Target, a bacterial HicA-family addiction module toxin: MKSISGKDLCRILEKKGWLLKKIHGSHHVYMKSGRTERISVPVHGNKDLKAGMLKAIMKIAEIEESEL

Starting nanobody (VHH): EVQLLESGGGLVQAGDSLRLSCAASGRTSIIAIMGWFRQAPGKEREFVAAISVYTGFPYYADSVKGRFTISRDNAKNTVYLQMNSLKPEDTAIYYCAAIRADEIGNLRLPSGYNYWGQGTQVTVSS

A model of the two together, with the target as the first chain:
Amino acid sequence: MKSISGKDLCRILEKKGWLLKKIHGSHHVYMKSGRTERISVPVHGNKDLKAGMLKAIMKIAEIEESEL
Amino acid sequence: EVQLLESGGGLVQAGDSLRLSCAASGRTSIIAIMGWFRQAPGKEREFVAAISVYTGFPYYADSVKGRFTISRDNAKNTVYLQMNSLKPEDTAIYYCAAIRADEIGNLRLPSGYNYWGQGTQVTVSS
């Protein structure tokens, strides 16, 4: 599985219609119209996300590996 | 305590290009979204474009998509609106605006924005 930073994941979320709702500390929180889920992405410069967190967010946001 | 200063407005001919700038100063670290609205005489202020400060992801009104480009210079806290193929209906006062990071409303609505510039006039003659 590819590894990407929190910043890169946030941009992919925005491409898929998720909207930034707040920044709390290092976490950028996203929501999407018609969905109840809240996605919280830790953003630490260009540091890559841990694989488990990336995989969990991809499942919620319906992001395929080819979109990484 | 955020100040927004627009520049680059003027009088141009239809088909011309113009670049607007918006410099943010003060406590700029609290800004998550910067954008542009415009207001023609007798009309309500309408969304033009916005950009996510952290990701650089742009948002556009349908009426300007493909003609206008929003961008940001990370080092300067400055947002640009490149306006190409200008039409007389683009004539308006253009306002820079910004949204605080702690509660982000609808970026396409004026009510979602916490800070506003004074505006810069763009006039497009036929």

The site spans a target helix (Lys7, Cys10, Arg11, Glu14, Lys15) and strands (Leu19 to Ile23, His28, Tyr30), met by the nanobody's CDR2 and CDR3 loops. Numbering is sequential along each chain, and all edits are in the nanobody. Every structure and outcome here comes from calculation, not experiment.

## Variant 1

Q: In CDR2, Phe57 lies against target Arg11, Glu14 and Lys15. In CDR3, Ile104 touches target Leu20, Lys21 and Lys22, pairing backbones with Lys21. What do p.Phe57Met and p.Ile104Met do?

A: Predicted binding is far weaker than for the starting design, and no reliable pose emerges. Flexible methionines may fit less snugly than a ring and a branched chain, though either edit could be responsible.

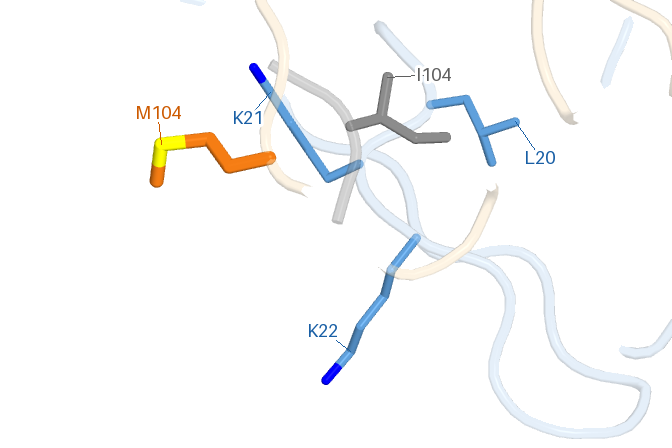
p.Ile104Met, overlaid on the earlier pose, by target Leu20, Lys21 and Lys22 (old side chain gray, new orange, target blue). Only one of the repeated predictions is pictured each time, with dashes for its possible hydrogen bonds; the discussion ignores those that don't recur across predictions.

## Variant 2

Q: Ala101 in CDR3 rests on target Ile23, and their backbones hydrogen-bond. How does p.Ala101Leu fare?

A: The calculation strongly disfavors it and cannot place the binder with confidence. Leucine may be too bulky to let the backbones meet.

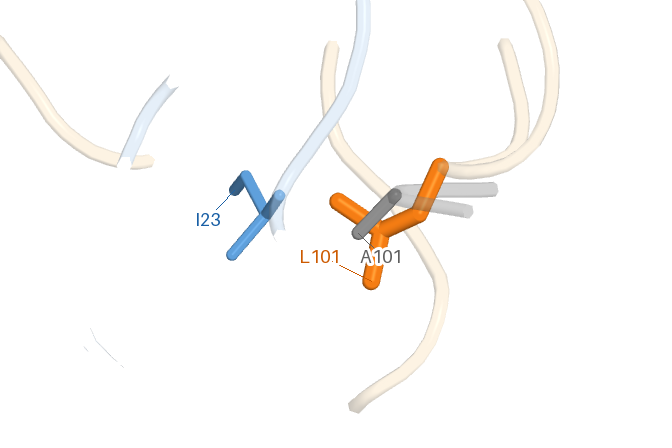
p.Ala101Leu beside target Ile23.

## Variant 3

Q: Ala101 and Ile104 pair with the target backbone at Ile23 and Lys21. What follows from p.Ala101Arg with p.Ile104Gln?

A: The variant scores far below the starting design, with an uncertain pose. Long polar chains may suit this close-packed strand poorly, but their effects cannot be separated.

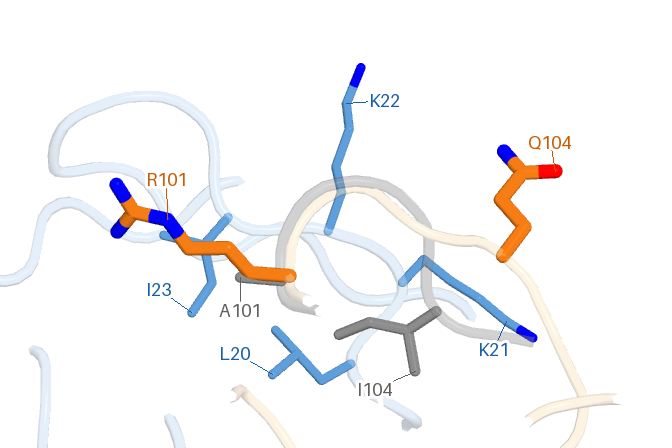
p.Ile104Gln and p.Ala101Arg, overlaid on the earlier pose, by target Leu20 to Ile23.

## Variant 4

Q: Tyr54 in CDR2 leans on target Ile23 and His28. What is the effect of p.Tyr54Asn?

A: Predicted binding is stronger, making this the best design so far. Asn54 keeps the His28 contact and gives up Ile23. A compact polar group may sit more comfortably beside the histidine than a large ring does.

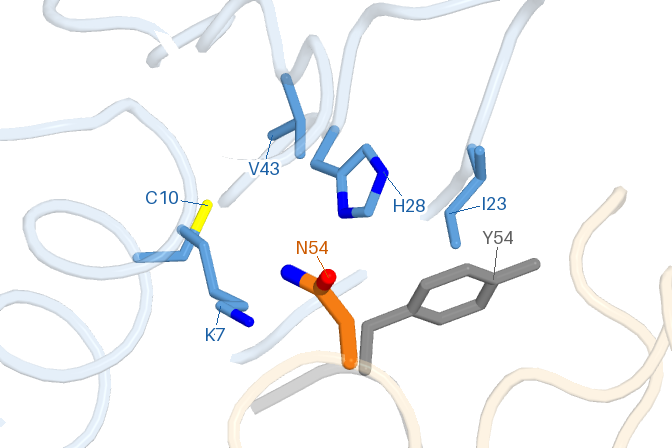
p.Tyr54Asn near target Ile23 and His28.

## Variant 5

Q: Phe57 covers target Arg11, Glu14 and Lys15, while Ala101 meets target Ile23. How do p.Phe57Ile and p.Ala101Gly compare?

A: Together they score far below the best design so far, and no dependable pose is found. Losing the ring could cost packing, and glycine could loosen CDR3, but neither is tested alone.

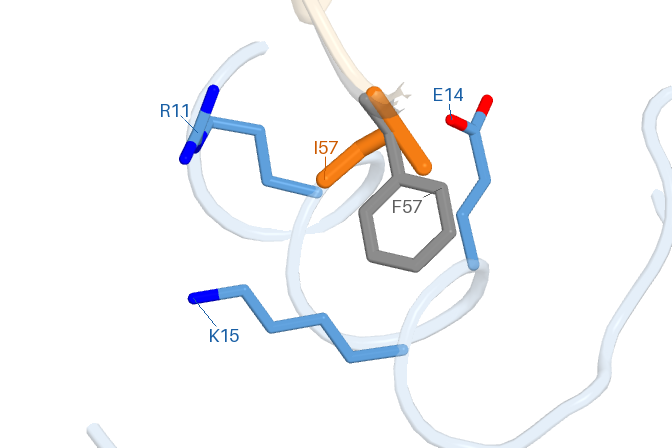
p.Phe57Ile by target Arg11, Glu14 and Lys15.

## Variant 6

Q: Thr55 in CDR2 nestles against target Cys10, Arg11 and Glu14, hydrogen-bonding to Glu14 and, through its backbone, to Arg11. What does p.Thr55Trp do?

A: Predicted binding is much weaker, and the model settles on no clear arrangement. Tryptophan lacks the hydroxyl and probably overfills the space against the helix.

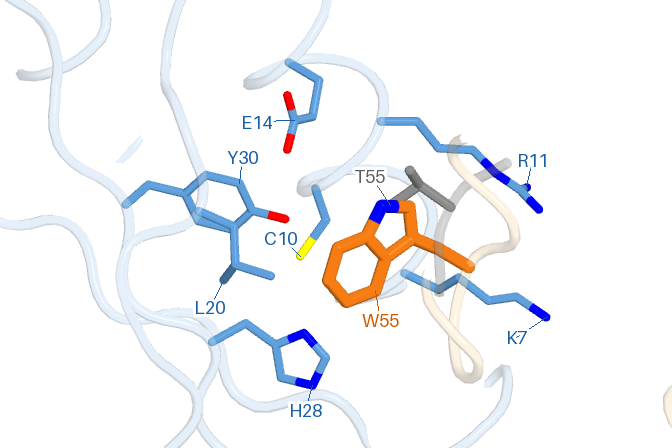
p.Thr55Trp among target Cys10, Arg11 and Glu14.

## Variant 7

Q: Phe57 contacts target Arg11, Glu14 and Lys15, and here Ile104 contacts target Leu20 and Lys21. What comes of p.Phe57Tyr with p.Ile104Val?

A: The calculation strongly favors the pair, which joins Asn54 in the best design so far. Both residues keep their partners, including the backbone bond to Lys21, so contacts alone do not explain the gain. Tyrosine preserves the ring and valine the strand-friendly branching, but the credit cannot be divided.

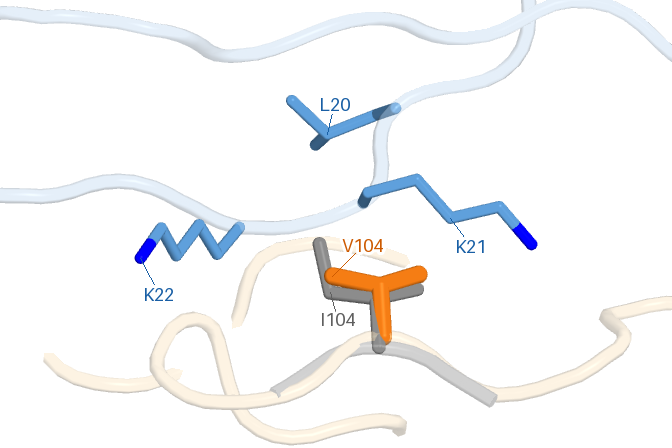
p.Ile104Val by target Leu20, Lys21 and Lys22.

## Variant 8

Q: In the current model, Asn54 touches target His28 and hydrogen-bonds to it. How does p.Asn54Gln fare?

A: It scores below the best design so far. Gln54 still touches His28 but loses the hydrogen bond, perhaps because the extra methylene carries the amide too far.

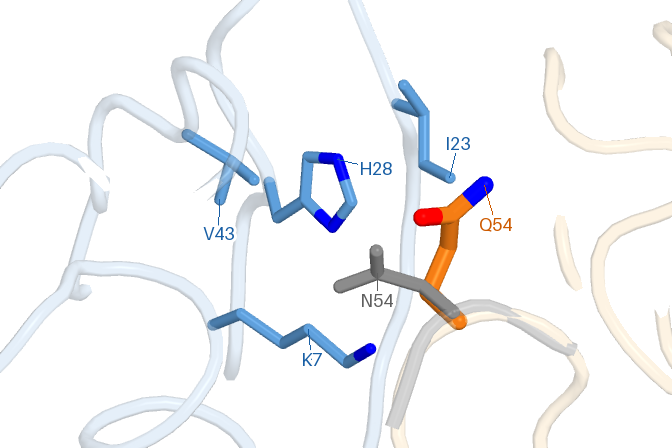
p.Asn54Gln near target Ile23 and His28.

## Variant 9

Q: Asn54 offers target His28 a neutral amide. What happens with p.Asn54Asp, similar in size but negatively charged?

A: Predicted binding is far weaker, with no trustworthy pose. Since the shape barely changes, the charge is the likely cause, possibly through the cost of shielding it from water.

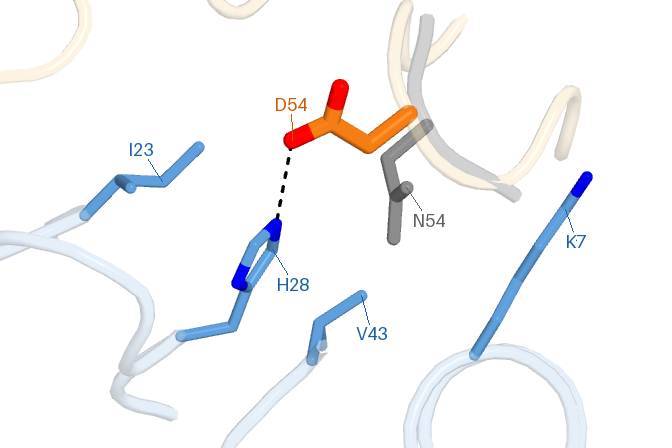
p.Asn54Asp near target Lys7 and His28.

## Variant 10

Q: Tyr57 lies across target Arg11, Glu14 and Lys15. What is the result of p.Tyr57Val?

A: This edit is heavily disfavored by the calculation, and the binder's placement becomes uncertain. Valine probably cannot cover those long side chains as an aromatic face can.

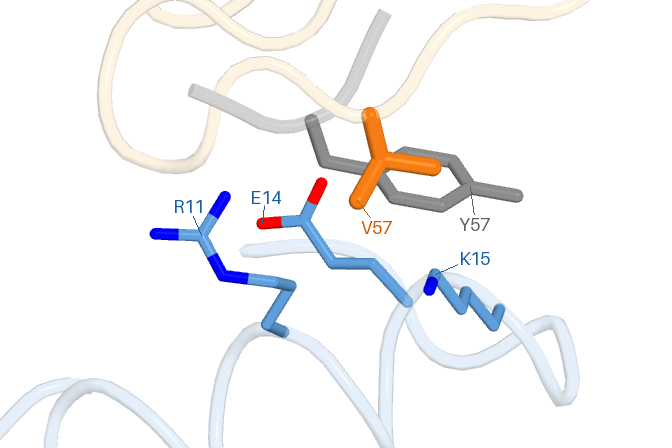
p.Tyr57Val by target Arg11, Glu14 and Lys15.

## Variant 11

Q: Ser52 in CDR2 hydrogen-bonds to target Glu14, and Val104 sits against target Leu20 and Lys21. What do p.Ser52Arg and p.Val104Leu bring?

A: The variant scores far below the best design so far and lacks a convincing pose. Arginine may be too long despite complementing Glu14's charge, or leucine, branching farther from the backbone, may fit the strand poorly.

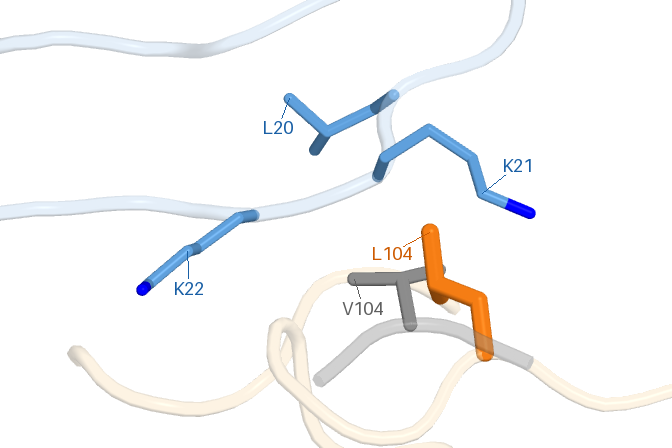
p.Val104Leu by target Leu20, Lys21 and Lys22.

## Variant 12

Q: Ala101 lies against target Ile23 where their backbones pair. How does p.Ala101Phe compare?

A: Predicted binding is much weaker, and no firm pose results. As with leucine, added bulk probably obstructs the backbone pairing.

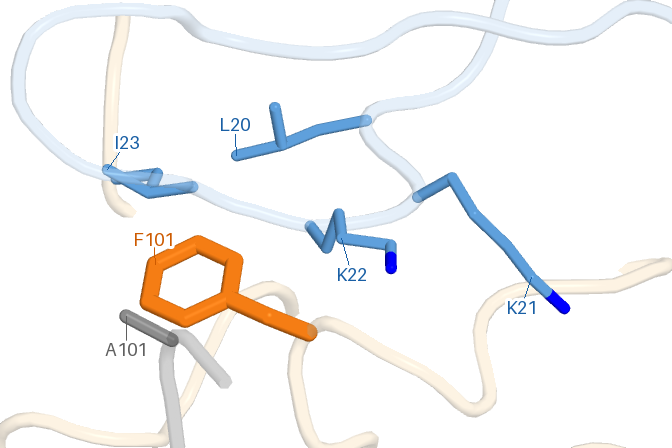
p.Ala101Phe beside target Leu20 to Ile23.

## Variant 13

Q: Asn54 hydrogen-bonds to target His28, while Pro58 in CDR2 only grazes target Arg11. What follows from p.Asn54Tyr with p.Pro58Gly?

A: The calculation disfavors the pair. Tyr54 regains Ile23 and touches His28 without the hydrogen bond, and Gly58 makes no lasting target contact. This agrees with the earlier preference for asparagine, though glycine may also loosen the loop.

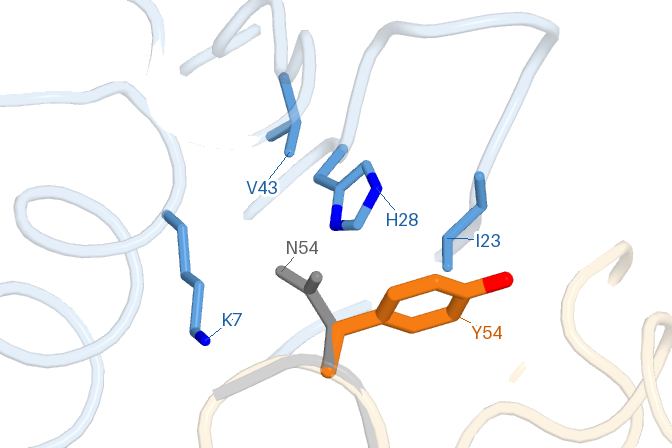
p.Asn54Tyr near target Ile23 and His28.

## Variant 14

Q: Thr55 fits against target Cys10, Arg11 and Glu14, with hydrogen bonds to Arg11 and Glu14. What does p.Thr55Gln do?

A: It scores far below the best design so far, leaving the pose unresolved. Polarity alone seems insufficient, and the site probably needs threonine's short reach.

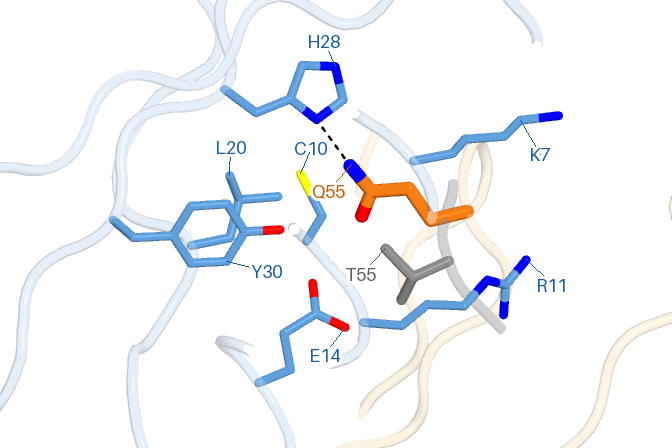
p.Thr55Gln among target Cys10, Arg11 and Glu14.

## Variant 15

Q: Ser52 makes a hydrogen bond to target Glu14. What is the effect of p.Ser52Asn?

A: The calculation favors it, and it is carried into the best design so far. Asn52 keeps the bond to Glu14, packs against that residue and also hydrogen-bonds to target Tyr30. The amide seems just long enough to link helix and strand.

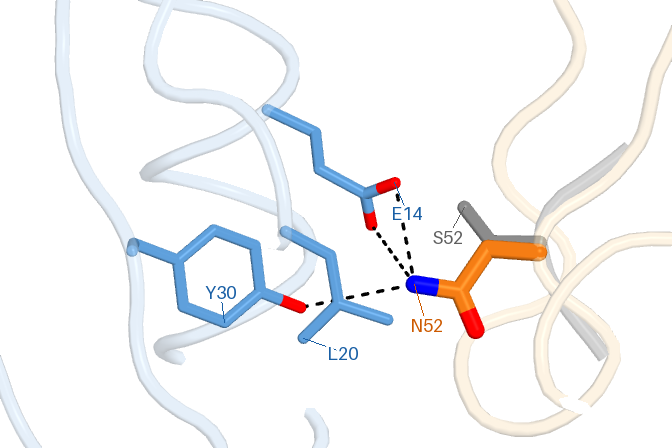
p.Ser52Asn by target Glu14, Leu20 and Tyr30.

## Variant 16

Q: The ring of Tyr57 rests on target Arg11, Glu14 and Lys15. How does p.Tyr57Asp fare?

A: Predicted binding is far weaker, without a credible pose. Aspartate could attract the basic residues, but it removes the ring and may repel Glu14.

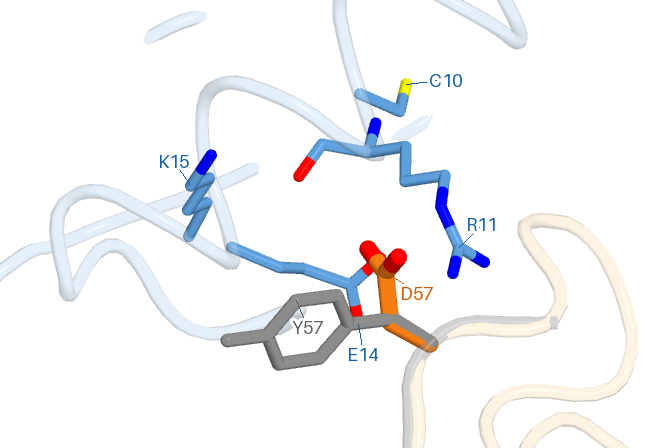
p.Tyr57Asp, overlaid on the earlier pose, by target Arg11, Glu14 and Lys15.

## Variant 17

Q: Asn54 now touches target His28 without a modelled hydrogen bond. What comes of p.Asn54Thr?

A: It scores about level with the best design so far, so Asn54 stays. Thr54 contacts His28 and also target Lys7. Being small, polar and neutral may matter more here than any particular bond.

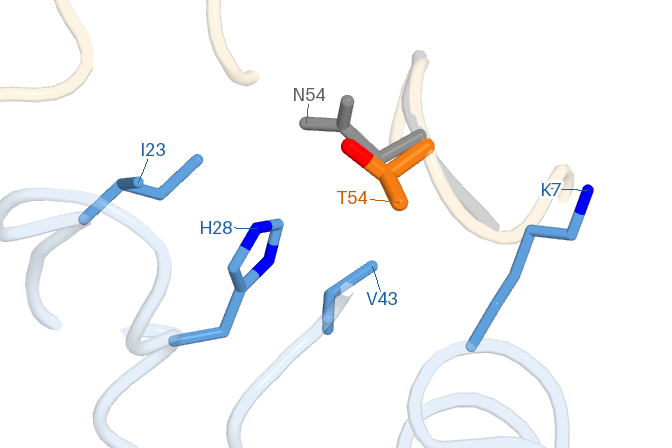
p.Asn54Thr near target Lys7 and His28.

## Variant 18

Q: Asn52 bridges target Glu14 and Tyr30, and Asn54 contacts target His28. What do p.Asn52Lys and p.Asn54Tyr do?

A: They are strongly disfavored by the calculation, which finds no reliable pose. Earlier designs with Tyr54 kept their pose, so suspicion falls on the long lysine, though this variant does not isolate it.

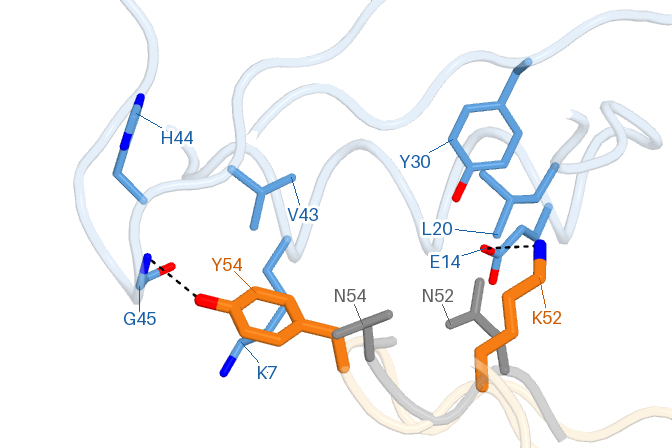
p.Asn52Lys and p.Asn54Tyr near target Lys7, Glu14 and Tyr30.

## The resulting design

Variant 15 is the best overall, carrying p.Ser52Asn, p.Tyr54Asn, p.Phe57Tyr and p.Ile104Val. It scores far above the starting design, and its interface is predicted with confidence.

Final nanobody: EVQLLESGGGLVQAGDSLRLSCAASGRTSIIAIMGWFRQAPGKEREFVAAINVNTGYPYYADSVKGRFTISRDNAKNTVYLQMNSLKPEDTAIYYCAAIRADEVGNLRLPSGYNYWGQGTQVTVSS

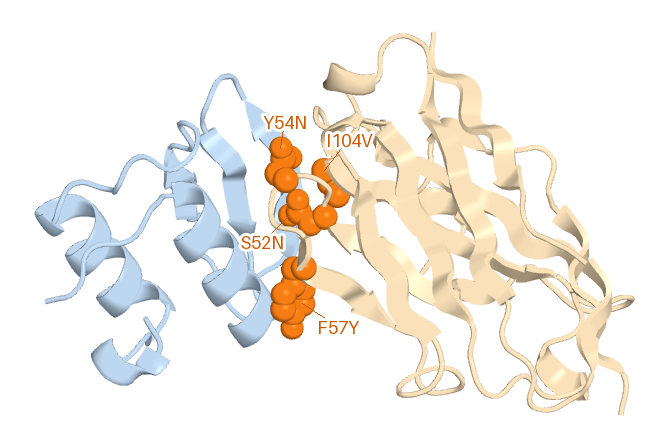
The final complex, target pale blue and binder pale orange, with side chains that differ from the start as orange spheres.

## What this target wants

At the target helix, the predictions favor short polar binder residues around Glu14: Asn52, which also reaches target Tyr30, and Thr55. They favor an aromatic ring at binder position 57 over target Arg11, Glu14 and Lys15. Binder Gly56 and Tyr59, never edited, add hydrogen bonds to Arg11 and Glu14, respectively. Beside target His28, position 54 does best with neutral asparagine or threonine.

Along the target strand, the predictions favor CDR3 backbone pairing with Ile23 and Lys21, through a small Ala101 and a beta-branched residue at 104, where valine's advantage was seen only together with Tyr57.

They argue against bulk at binder positions 55 and 101, aspartate or longer side chains at 54, and losing the ring at 57. Long basic residues at 52 also look unfavorable, though they appeared only alongside other edits.